# Mutations in a minibinder against a Paraflavitalea DUF4595 protein

The target was a DUF4595 domain-containing protein from Paraflavitalea, and the sequence used may represent one domain of it. The binder was a 63-residue minibinder with two helices.

Target sequence: MQKMYRYCLMLCIGFATIAFAGCNKLEDYIENNPLSTYDRCRVSSMTYSFLSNVIGVTINYNAYGDPVSIVQTQSGTGHPDGIFRYDNKRRLKDYIGVYAGGGSFEFWHKYYYDNKGRIVRDTTYTLGNIVNDAPADYYGQSVTTYEYDKYGRVSYTKHVWLDTPEFPYETIYTYDAKGNLAKPGLVYDNKISINRTHRIWMFITRNYSLNNAWATAWNDDKLPTAMTLNSEGGNFAGFYYGNLDNIAYQCKGDSPF

Starting binder sequence: NKGRILTKKEKKETIHRLLELKDERLAKLYAGGLSEEERKAVLNEIFSYDQQLQETVRQYPKD

Folding the sequences together gives this model.
Amino acid sequence: MQKMYRYCLMLCIGFATIAFAGCNKLEDYIENNPLSTYDRCRVSSMTYSFLSNVIGVTINYNAYGDPVSIVQTQSGTGHPDGIFRYDNKRRLKDYIGVYAGGGSFEFWHKYYYDNKGRIVRDTTYTLGNIVNDAPADYYGQSVTTYEYDKYGRVSYTKHVWLDTPEFPYETIYTYDAKGNLAKPGLVYDNKISINRTHRIWMFITRNYSLNNAWATAWNDDKLPTAMTLNSEGGNFAGFYYGNLDNIAYQCKGDSPF
Amino acid sequence: NKGRILTKKEKKETIHRLLELKDERLAKLYAGGLSEEERKAVLNEIFSYDQQLQETVRQYPKD
Repeated sequence: MQKMYRYCLMLCIGFATIAFAGCNKLEDYIENNPLSTYDRCRVSSMTYSFLSNVIGVTINYNAYGDPVSIVQTQSGTGHPDGIFRYDNKRRLKDYIGVYAGGGSFEFWHKYYYDNKGRIVRDTTYTLGNIVNDAPADYYGQSVTTYEYDKYGRVSYTKHVWLDTPEFPYETIYTYDAKGNLAKPGLVYDNKISINRTHRIWMFITRNYSLNNAWATAWNDDKLPTAMTLNSEGGNFAGFYYGNLDNIAYQCKGDSPF
Repeated sequence: NKGRILTKKEKKETIHRLLELKDERLAKLYAGGLSEEERKAVLNEIFSYDQQLQETVRQYPKD
């Protein structure tokens, strides 16, 4: 009967939990659907410190809610502004890291899709000029190929510089049972990852984790408002010069979103 | 030599050298264990290399 008593108590707690289940439906869905997004809120801005300057970052979105630019108040020495361009099916076509003045780029990814609508390859141009809306006079050209696990998360990449194809760089991405990227020594919070706010953030970081490893503060929506510099060379969207502070979101139901 | 216009080969070699210097400093940053002052010094070096990279990339080579 002691088991029955505990079971009956859990049922009473379960009724209270069921009464609050509507409040947690989105979080439960995201936990059970590794590619799903927390699309109630989008990252709108943040700050970071670099050489005693506070740099403001703004993320701009199109009418569909897809990111189109990352703009900084002081761009872009090793940390260029971002430009995202889409094909007529709303699929990411280009991701370009542009230098101040707009005539040169740090990186230019061009993406290619399979028949299932997944990116299987990119061609990347590195450190070049922009001439007639095309990469010119660039330092190098590389190709990355992508493979996916059964949940559609990037699980393997192979990067090859075209002029030194004998030195490929391969990376394997594995996830633990909770859905967090498996890396030794990482401690995850119990909050939804900042990357889960849009599929672009998950893809460009190759990090589909459910939770955050580097967050240090959270808002009332349980989203990160501060993150430490991670030891792997980038936090959100590849920012690596310092801690991210004042991470702000625009959420559905706010004044115009 | 700072006002000199580079050949395509010289531009590529300059970029390559700057990337190697930057990679060495990034590795030091990511290894951890730096004091706040050491971290600032490493970030200053990375910034200097990035400025030189941008200046070099913007050049139209003479050939």

The site included target loops bearing Leu51, Thr77, Tyr99, Leu127 and Asp137, together with a strand bearing Tyr139. The starting binder also reached target Phe50, Leu229, Tyr240 and Tyr241. All structures and binding outcomes described here are predictions, with no affinity measurements behind them. Each variant was made from the best design so far and compared with it, and every mutation was in the binder.

## 1. Methionine in place of Arg39

The first variant put methionine in place of Arg39, a helix 2 residue that only grazed target Leu229 and Tyr241. The mutation appeared detrimental to predicted binding and was not kept. The variant could not be placed reliably on the target. The arginine's faint contacts did not explain the loss, although its charge may have mattered.

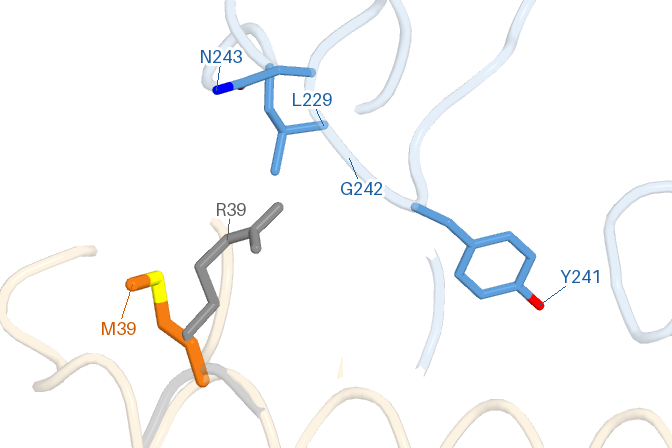
Methionine (orange) in place of binder Arg39 (gray), overlaid on the earlier design's pose, with target Leu229, Tyr241, Gly242 and Asn243 (blue). Here and below, any dashes link polar atoms that lie close in one sampled model; the text follows the consensus of the predictions, so the two can differ.

## 2. Valines in place of His16 and Leu26

Valines were placed at two positions in helix 1. His16 had hydrogen-bonded to target Tyr139 and rested against it, while Leu26 had lain against target Tyr240. The double substitution reduced predicted affinity and was set aside. No dependable bound arrangement emerged. Valine's short, β-branched side chain may have cost both reach and helix stability, but this variant could not apportion the loss between the mutations.

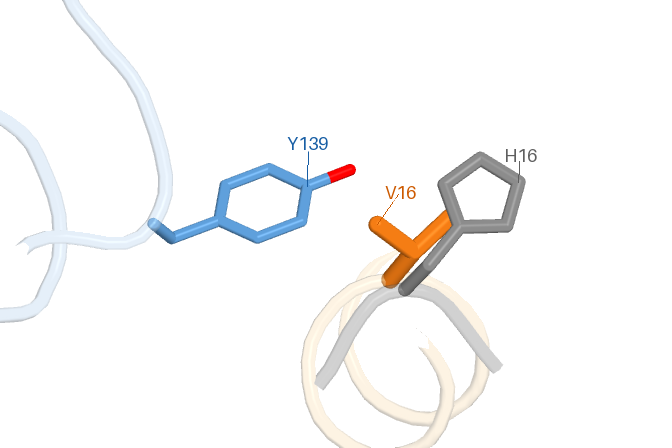
Valine in place of binder His16, overlaid on the earlier design's pose, with target Tyr139.

## 3. Glutamate in place of Leu43

Leu43, in helix 2, had made nonpolar contact with target Phe50 and Tyr241. Carrying glutamate in its place, the binder was predicted to bind far more strongly than the starting design, and it became the best design so far.

Glu43 lay against target Phe50 and Leu51 and hydrogen-bonded to the Leu51 backbone. Binder Lys22 also gained a hydrogen bond to target Tyr241. Glutamate probably suited this loop because its methylene groups preserved some packing while its carboxylate accepted a hydrogen bond, which a leucine side chain cannot do.

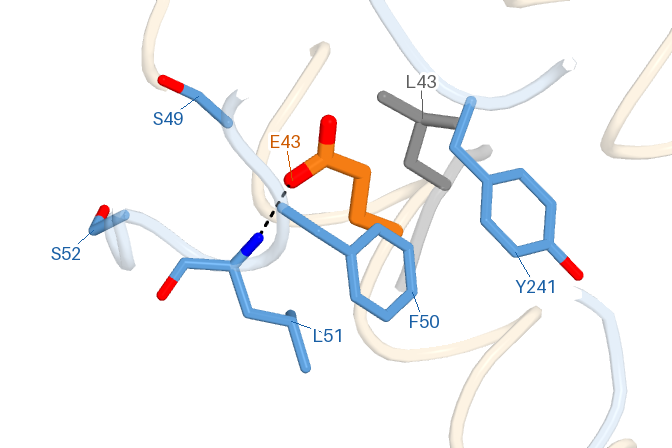
Glutamate in place of binder Leu43, with target Ser49, Phe50, Leu51, Ser52 and Tyr241.

## 4. Valine in place of Leu26

Valine in place of Leu26 was next tested alone, in a design where this helix 1 leucine touched target Tyr241. The modelled interface was about as stable as before, and leucine was retained. Val26 had no persistent contact with the target, which suggested that the leucine's packing contributed little in this background.

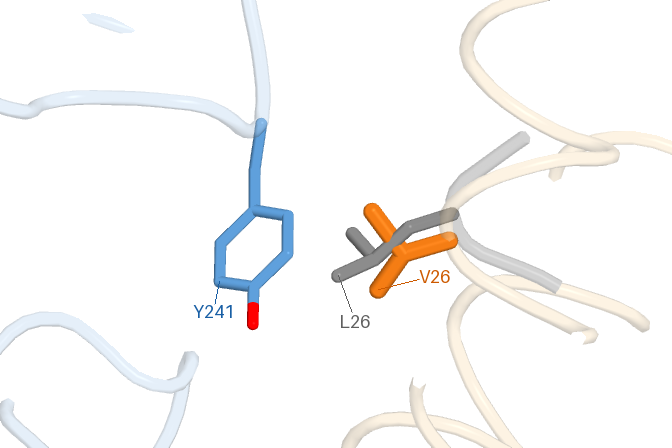
Valine in place of binder Leu26, with target Tyr241.

## 5. Phenylalanines in place of Leu19 and Asp50

This variant introduced a phenylalanine into each helix. Leu19 in helix 1 had sat against target Leu127 and Tyr139, and Asp50 in helix 2 had touched target Thr77 and hydrogen-bonded to Tyr241. The pair rendered the binder far less potent in predicted binding and was rejected.

No convincing bound structure was obtained. The large rings may have crowded the interface, and phenylalanine could not supply the aspartate's hydrogen bond, but neither mutation was tested separately.

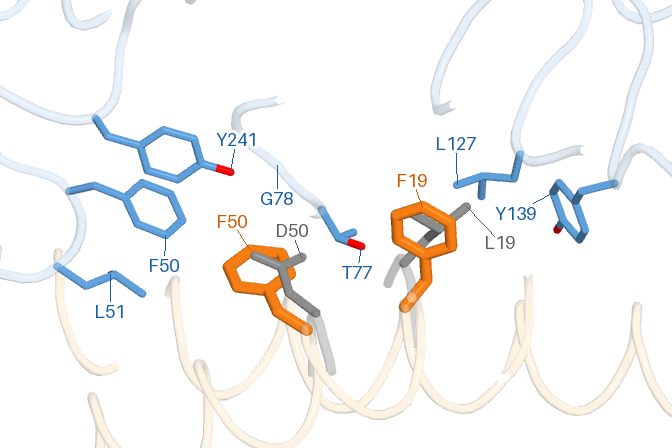
Phenylalanines in place of binder Leu19 and Asp50, with target Phe50, Leu51, Thr77, Gly78, Leu127, Tyr139 and Tyr241.

## 6. Isoleucine in place of Tyr30

Tyr30, in helix 1, had rested on target Leu229 and Ser231. Isoleucine in its place appeared detrimental to computed binding, so tyrosine stayed. Ile30 still met Ser231 but no longer reached Leu229. The shorter, branched side chain probably covered this surface less well than the aromatic ring.

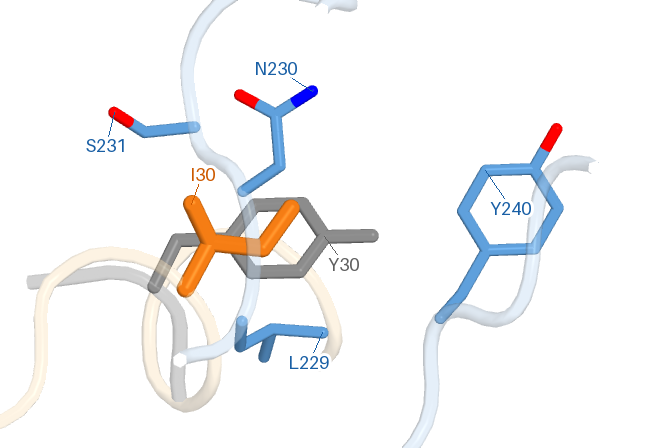
Isoleucine in place of binder Tyr30, with target Leu229, Asn230, Ser231 and Tyr240.

## 7. Glycine in place of His16 and asparagine in place of Phe47

Glycine replaced His16 in helix 1, which had touched and hydrogen-bonded to target Tyr139. Asparagine replaced Phe47 in helix 2, which had lain against target Phe50 and Leu51. The double substitution enhanced predicted affinity, and both mutations were carried forward alongside Glu43.

Gly16 only brushed Tyr139, and Asn47 scarcely met Leu51. Elsewhere, binder Arg39 gained a hydrogen bond to target Ser52 and binder Ile46 settled against Leu51, while binder Lys22 lost its bond to target Tyr241. Removing bulk may have let helix 2 sit better on the Leu51 loop, although neither mutation could be credited individually.

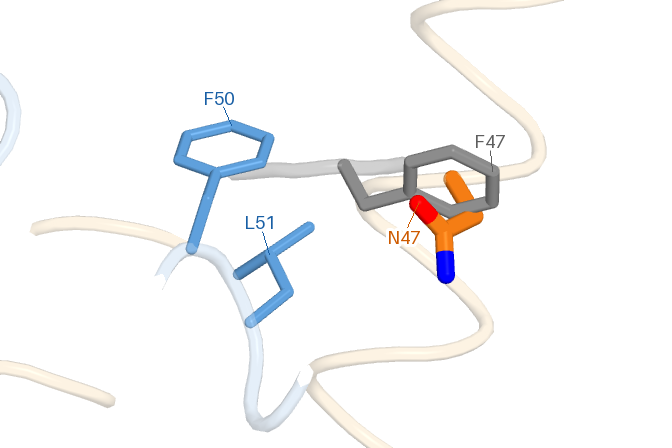
Asparagine in place of binder Phe47, with target Phe50 and Leu51.

## 8. Arginine in place of Glu43

Glu43, in helix 2, now touched target Leu51 and hydrogen-bonded to Ser52. Carrying arginine there, the binder was expected to be far weaker than the best design so far, and glutamate was kept. The variant had no well-defined position on the target. Arginine is longer, carries the opposite charge and donates hydrogen bonds, so it was probably a poor match for a loop that had accommodated an acceptor.

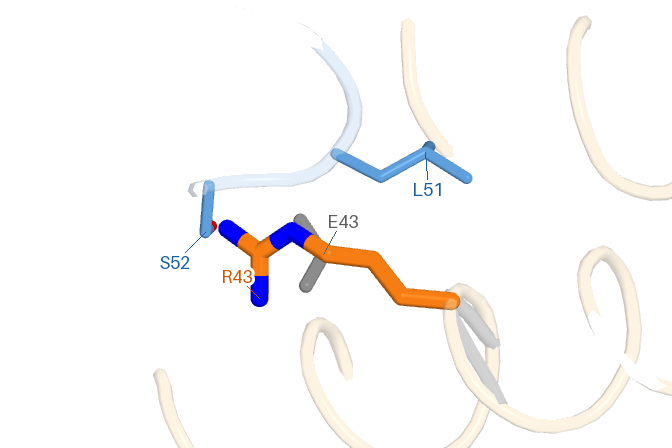
Arginine in place of binder Glu43, overlaid on the earlier design's pose, with target Leu51 and Ser52.

## 9. Tyrosine in place of Lys11 and lysine in place of Pro61

Both original residues had engaged target Asp137: Lys11 in helix 1 hydrogen-bonded to its backbone, and Pro61 in the loop after helix 2 rested against it. With tyrosine and lysine in their respective places, the modelled interface was far less stable, and neither was adopted.

Tyr11 bonded instead to the backbone of target Leu127 and leaned on Tyr139, while Lys61 only skimmed target Asn129 and Asp137. Binder Tyr60 moved from Asn129 to Asp137, and binder Gln59 lost its backbone hydrogen bond to Asn129. The new contacts apparently did not compensate for the disturbed ones, but either mutation could have been responsible.

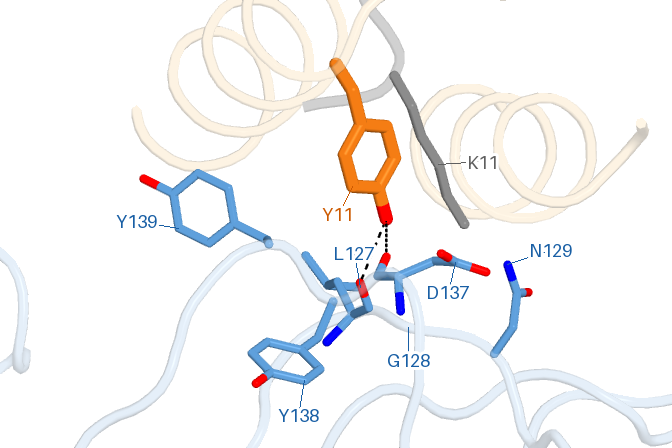
Tyrosine in place of binder Lys11, with target Leu127, Gly128, Asn129, Asp137, Tyr138 and Tyr139.

## 10. Alanine in place of Gln54

Gln54, in helix 2, had fitted against target Gly76 and Tyr99. Alanine in its place rendered the binder less potent in predicted binding, and glutamine was retained.

Ala54 made only glancing contact with target Thr77. Binder Arg39 and Glu43 lost their hydrogen bonds to target Ser52, and binder Ile46 left target Leu51. In helix 1, Lys22 and Leu26 regained contact with target Tyr241, as did Tyr30 with target Leu229. The longer glutamine may therefore have helped to seat helix 2 along its length.

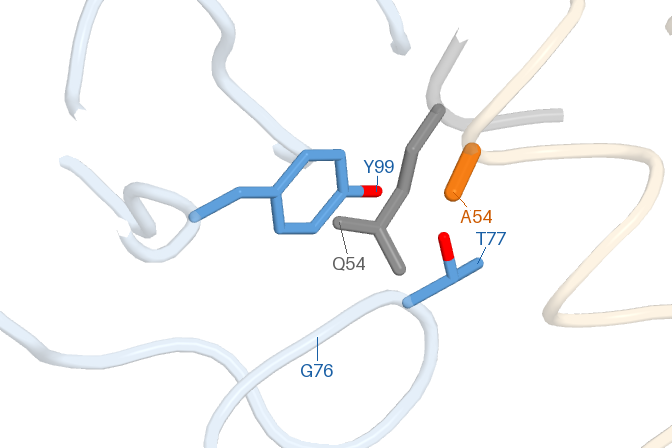
Alanine in place of binder Gln54, with target Gly76, Thr77 and Tyr99.

## 11. Valine in place of Ile46

Ile46, in helix 2, had been in contact with target Leu51. Valine in its place appeared inconsequential for predicted binding and was not carried forward. Val46 still met Leu51, suggesting that a slightly smaller aliphatic side chain sufficed. Binder Asp50 gained hydrogen bonds to the backbone and side chain of target Thr77, without evident net benefit.

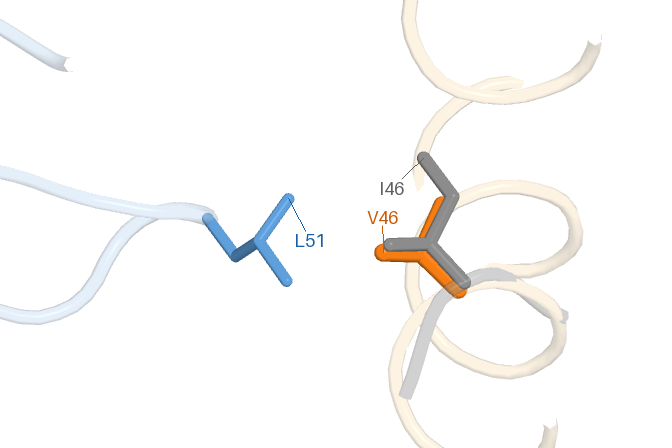
Valine in place of binder Ile46, with target Leu51.

## 12. Glutamine in place of Glu43

Glutamine in place of Glu43 removed the charge from the helix 2 residue that touched target Leu51 and hydrogen-bonded to Ser52. The substitution reduced computed affinity, so glutamate remained.

The binder shifted on the target. Gln43 lay against target Phe50 and Leu51 and bonded to the backbones of Ser49, Leu51 and Tyr241, and helix 1 gained contacts with target Tyr241 and Leu229. However, binder Arg39, Ile46 and Gln59 lost their respective contacts with target Ser52, Leu51 and Asn129. Because glutamine and glutamate are similar in size, the result pointed to the carboxylate itself. Extra hydrogen bonds at one residue did not ensure a better interface overall.

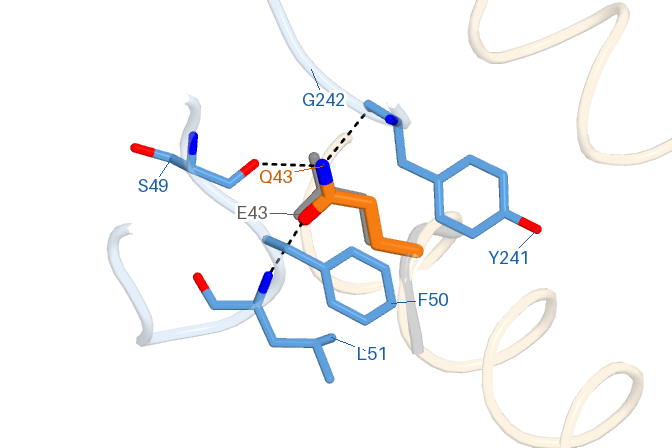
Glutamine in place of binder Glu43, with the earlier binder overlaid on the new pose beside target Ser49, Phe50, Leu51, Tyr241 and Gly242.

## 13. Methionine in place of Gln59

Gln59, in the loop after helix 2, had hydrogen-bonded through its backbone to target Asn129. Carrying methionine there, the binder was predicted to bind about as well as the best design so far, which was left unchanged. Met59 made the same bond, and the exchange was probably tolerated because that contact did not involve the side chain.

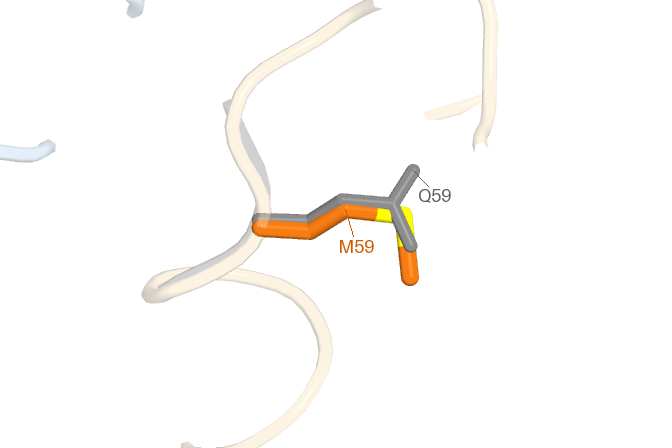
Methionine in place of binder Gln59, with no target residue near enough to be drawn.

## 14. Methionine in place of Lys22

At this stage Lys22, in helix 1, hydrogen-bonded to the backbone of target Thr77. With methionine in its place, the modelled interface was more stable, and the variant became the best design so far.

Met22 nestled against Thr77, and binder Asp50 gained hydrogen bonds to that residue's backbone and side chain. The same Asp50 bonds had appeared in variant 11 without a gain, so they were unlikely to be the whole explanation. Methionine may have added nonpolar contact while avoiding the cost of partly burying a charged lysine.

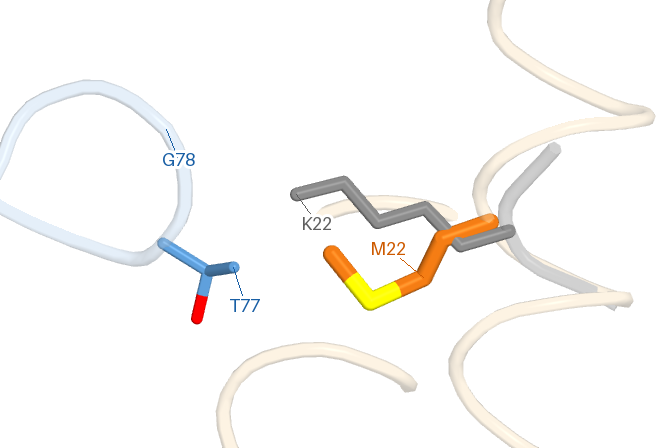
Methionine in place of binder Lys22, with target Thr77 and Gly78.

## 15. Methionine in place of Glu43 and valine in place of Gln54

This variant made two helix 2 positions nonpolar. Glu43 had touched target Leu51 and hydrogen-bonded to Ser52, and Gln54 had rested on target Tyr99. The pair rendered the binder less potent in predicted binding and was not kept.

Met43 lay against target Phe50 and Leu51 without the Ser52 bond, and Val54 still reached Tyr99. Binder Asn47 gained contact with Leu51 as binder Ile46 lost it, and binder Met22 parted from target Thr77. Loss of the carboxylate was a plausible cause, consistent with the other variants at position 43, but a contribution from valine could not be excluded.

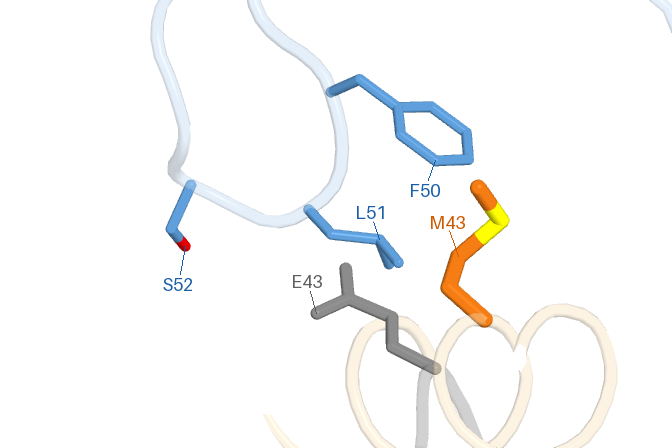
Methionine in place of binder Glu43, with target Phe50, Leu51 and Ser52.

## The best design and the target's preferences

Variant 14 was the best design overall. It carried glycine in place of His16, methionine in place of Lys22, glutamate in place of Leu43 and asparagine in place of Phe47. It was predicted to bind far better than the starting design, and its interface was modelled with confidence.

Final binder sequence: NKGRILTKKEKKETIGRLLELMDERLAKLYAGGLSEEERKAVENEINSYDQQLQETVRQYPKD

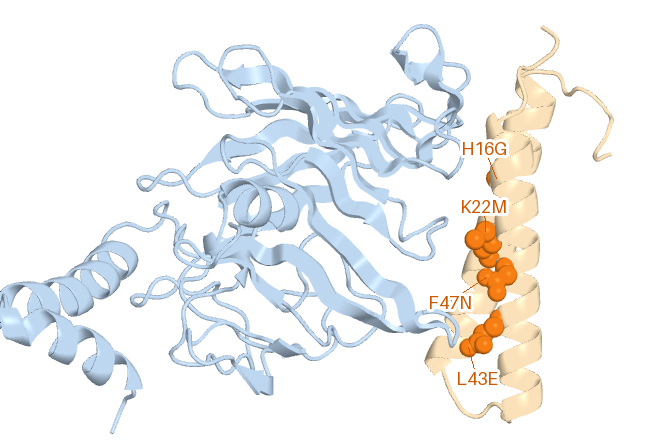
The whole final complex, with the target in pale blue, the binder in pale orange and the side chains that differ from the start as orange spheres.

The predictions most clearly favored glutamate at binder position 43, where it combined packing against target Leu51 with a hydrogen bond to Ser52. Leucine, glutamine and arginine all fared worse, as did methionine within a pair. Around target Thr77, the favored design used methionine at position 22 and a hydrogen-bonding aspartate at 50, and beside target Tyr99, glutamine at 54 was preferred to alanine. Glycine at 16 and asparagine at 47 were favored together over the larger originals.

The rest of the modelled interface placed binder Lys12, Ile15 and Leu19 against target Tyr139, with Lys12 also forming a salt bridge to target Asp163. Binder Leu53 met target Thr77, binder Val57 met target Leu127 and Gly128, and binder Lys11 and residues 59 to 61 held the region around target Asn129 and Asp137. Several of these positions were never varied.

Valine at 26 or 46 and methionine at 59 were each tolerated alone. The predictions argued against methionine at 39, isoleucine at 30 and paired valines at 16 and 26. They weighed most heavily against arginine at 43, paired phenylalanines at 19 and 50, and tyrosine at 11 combined with lysine at 61.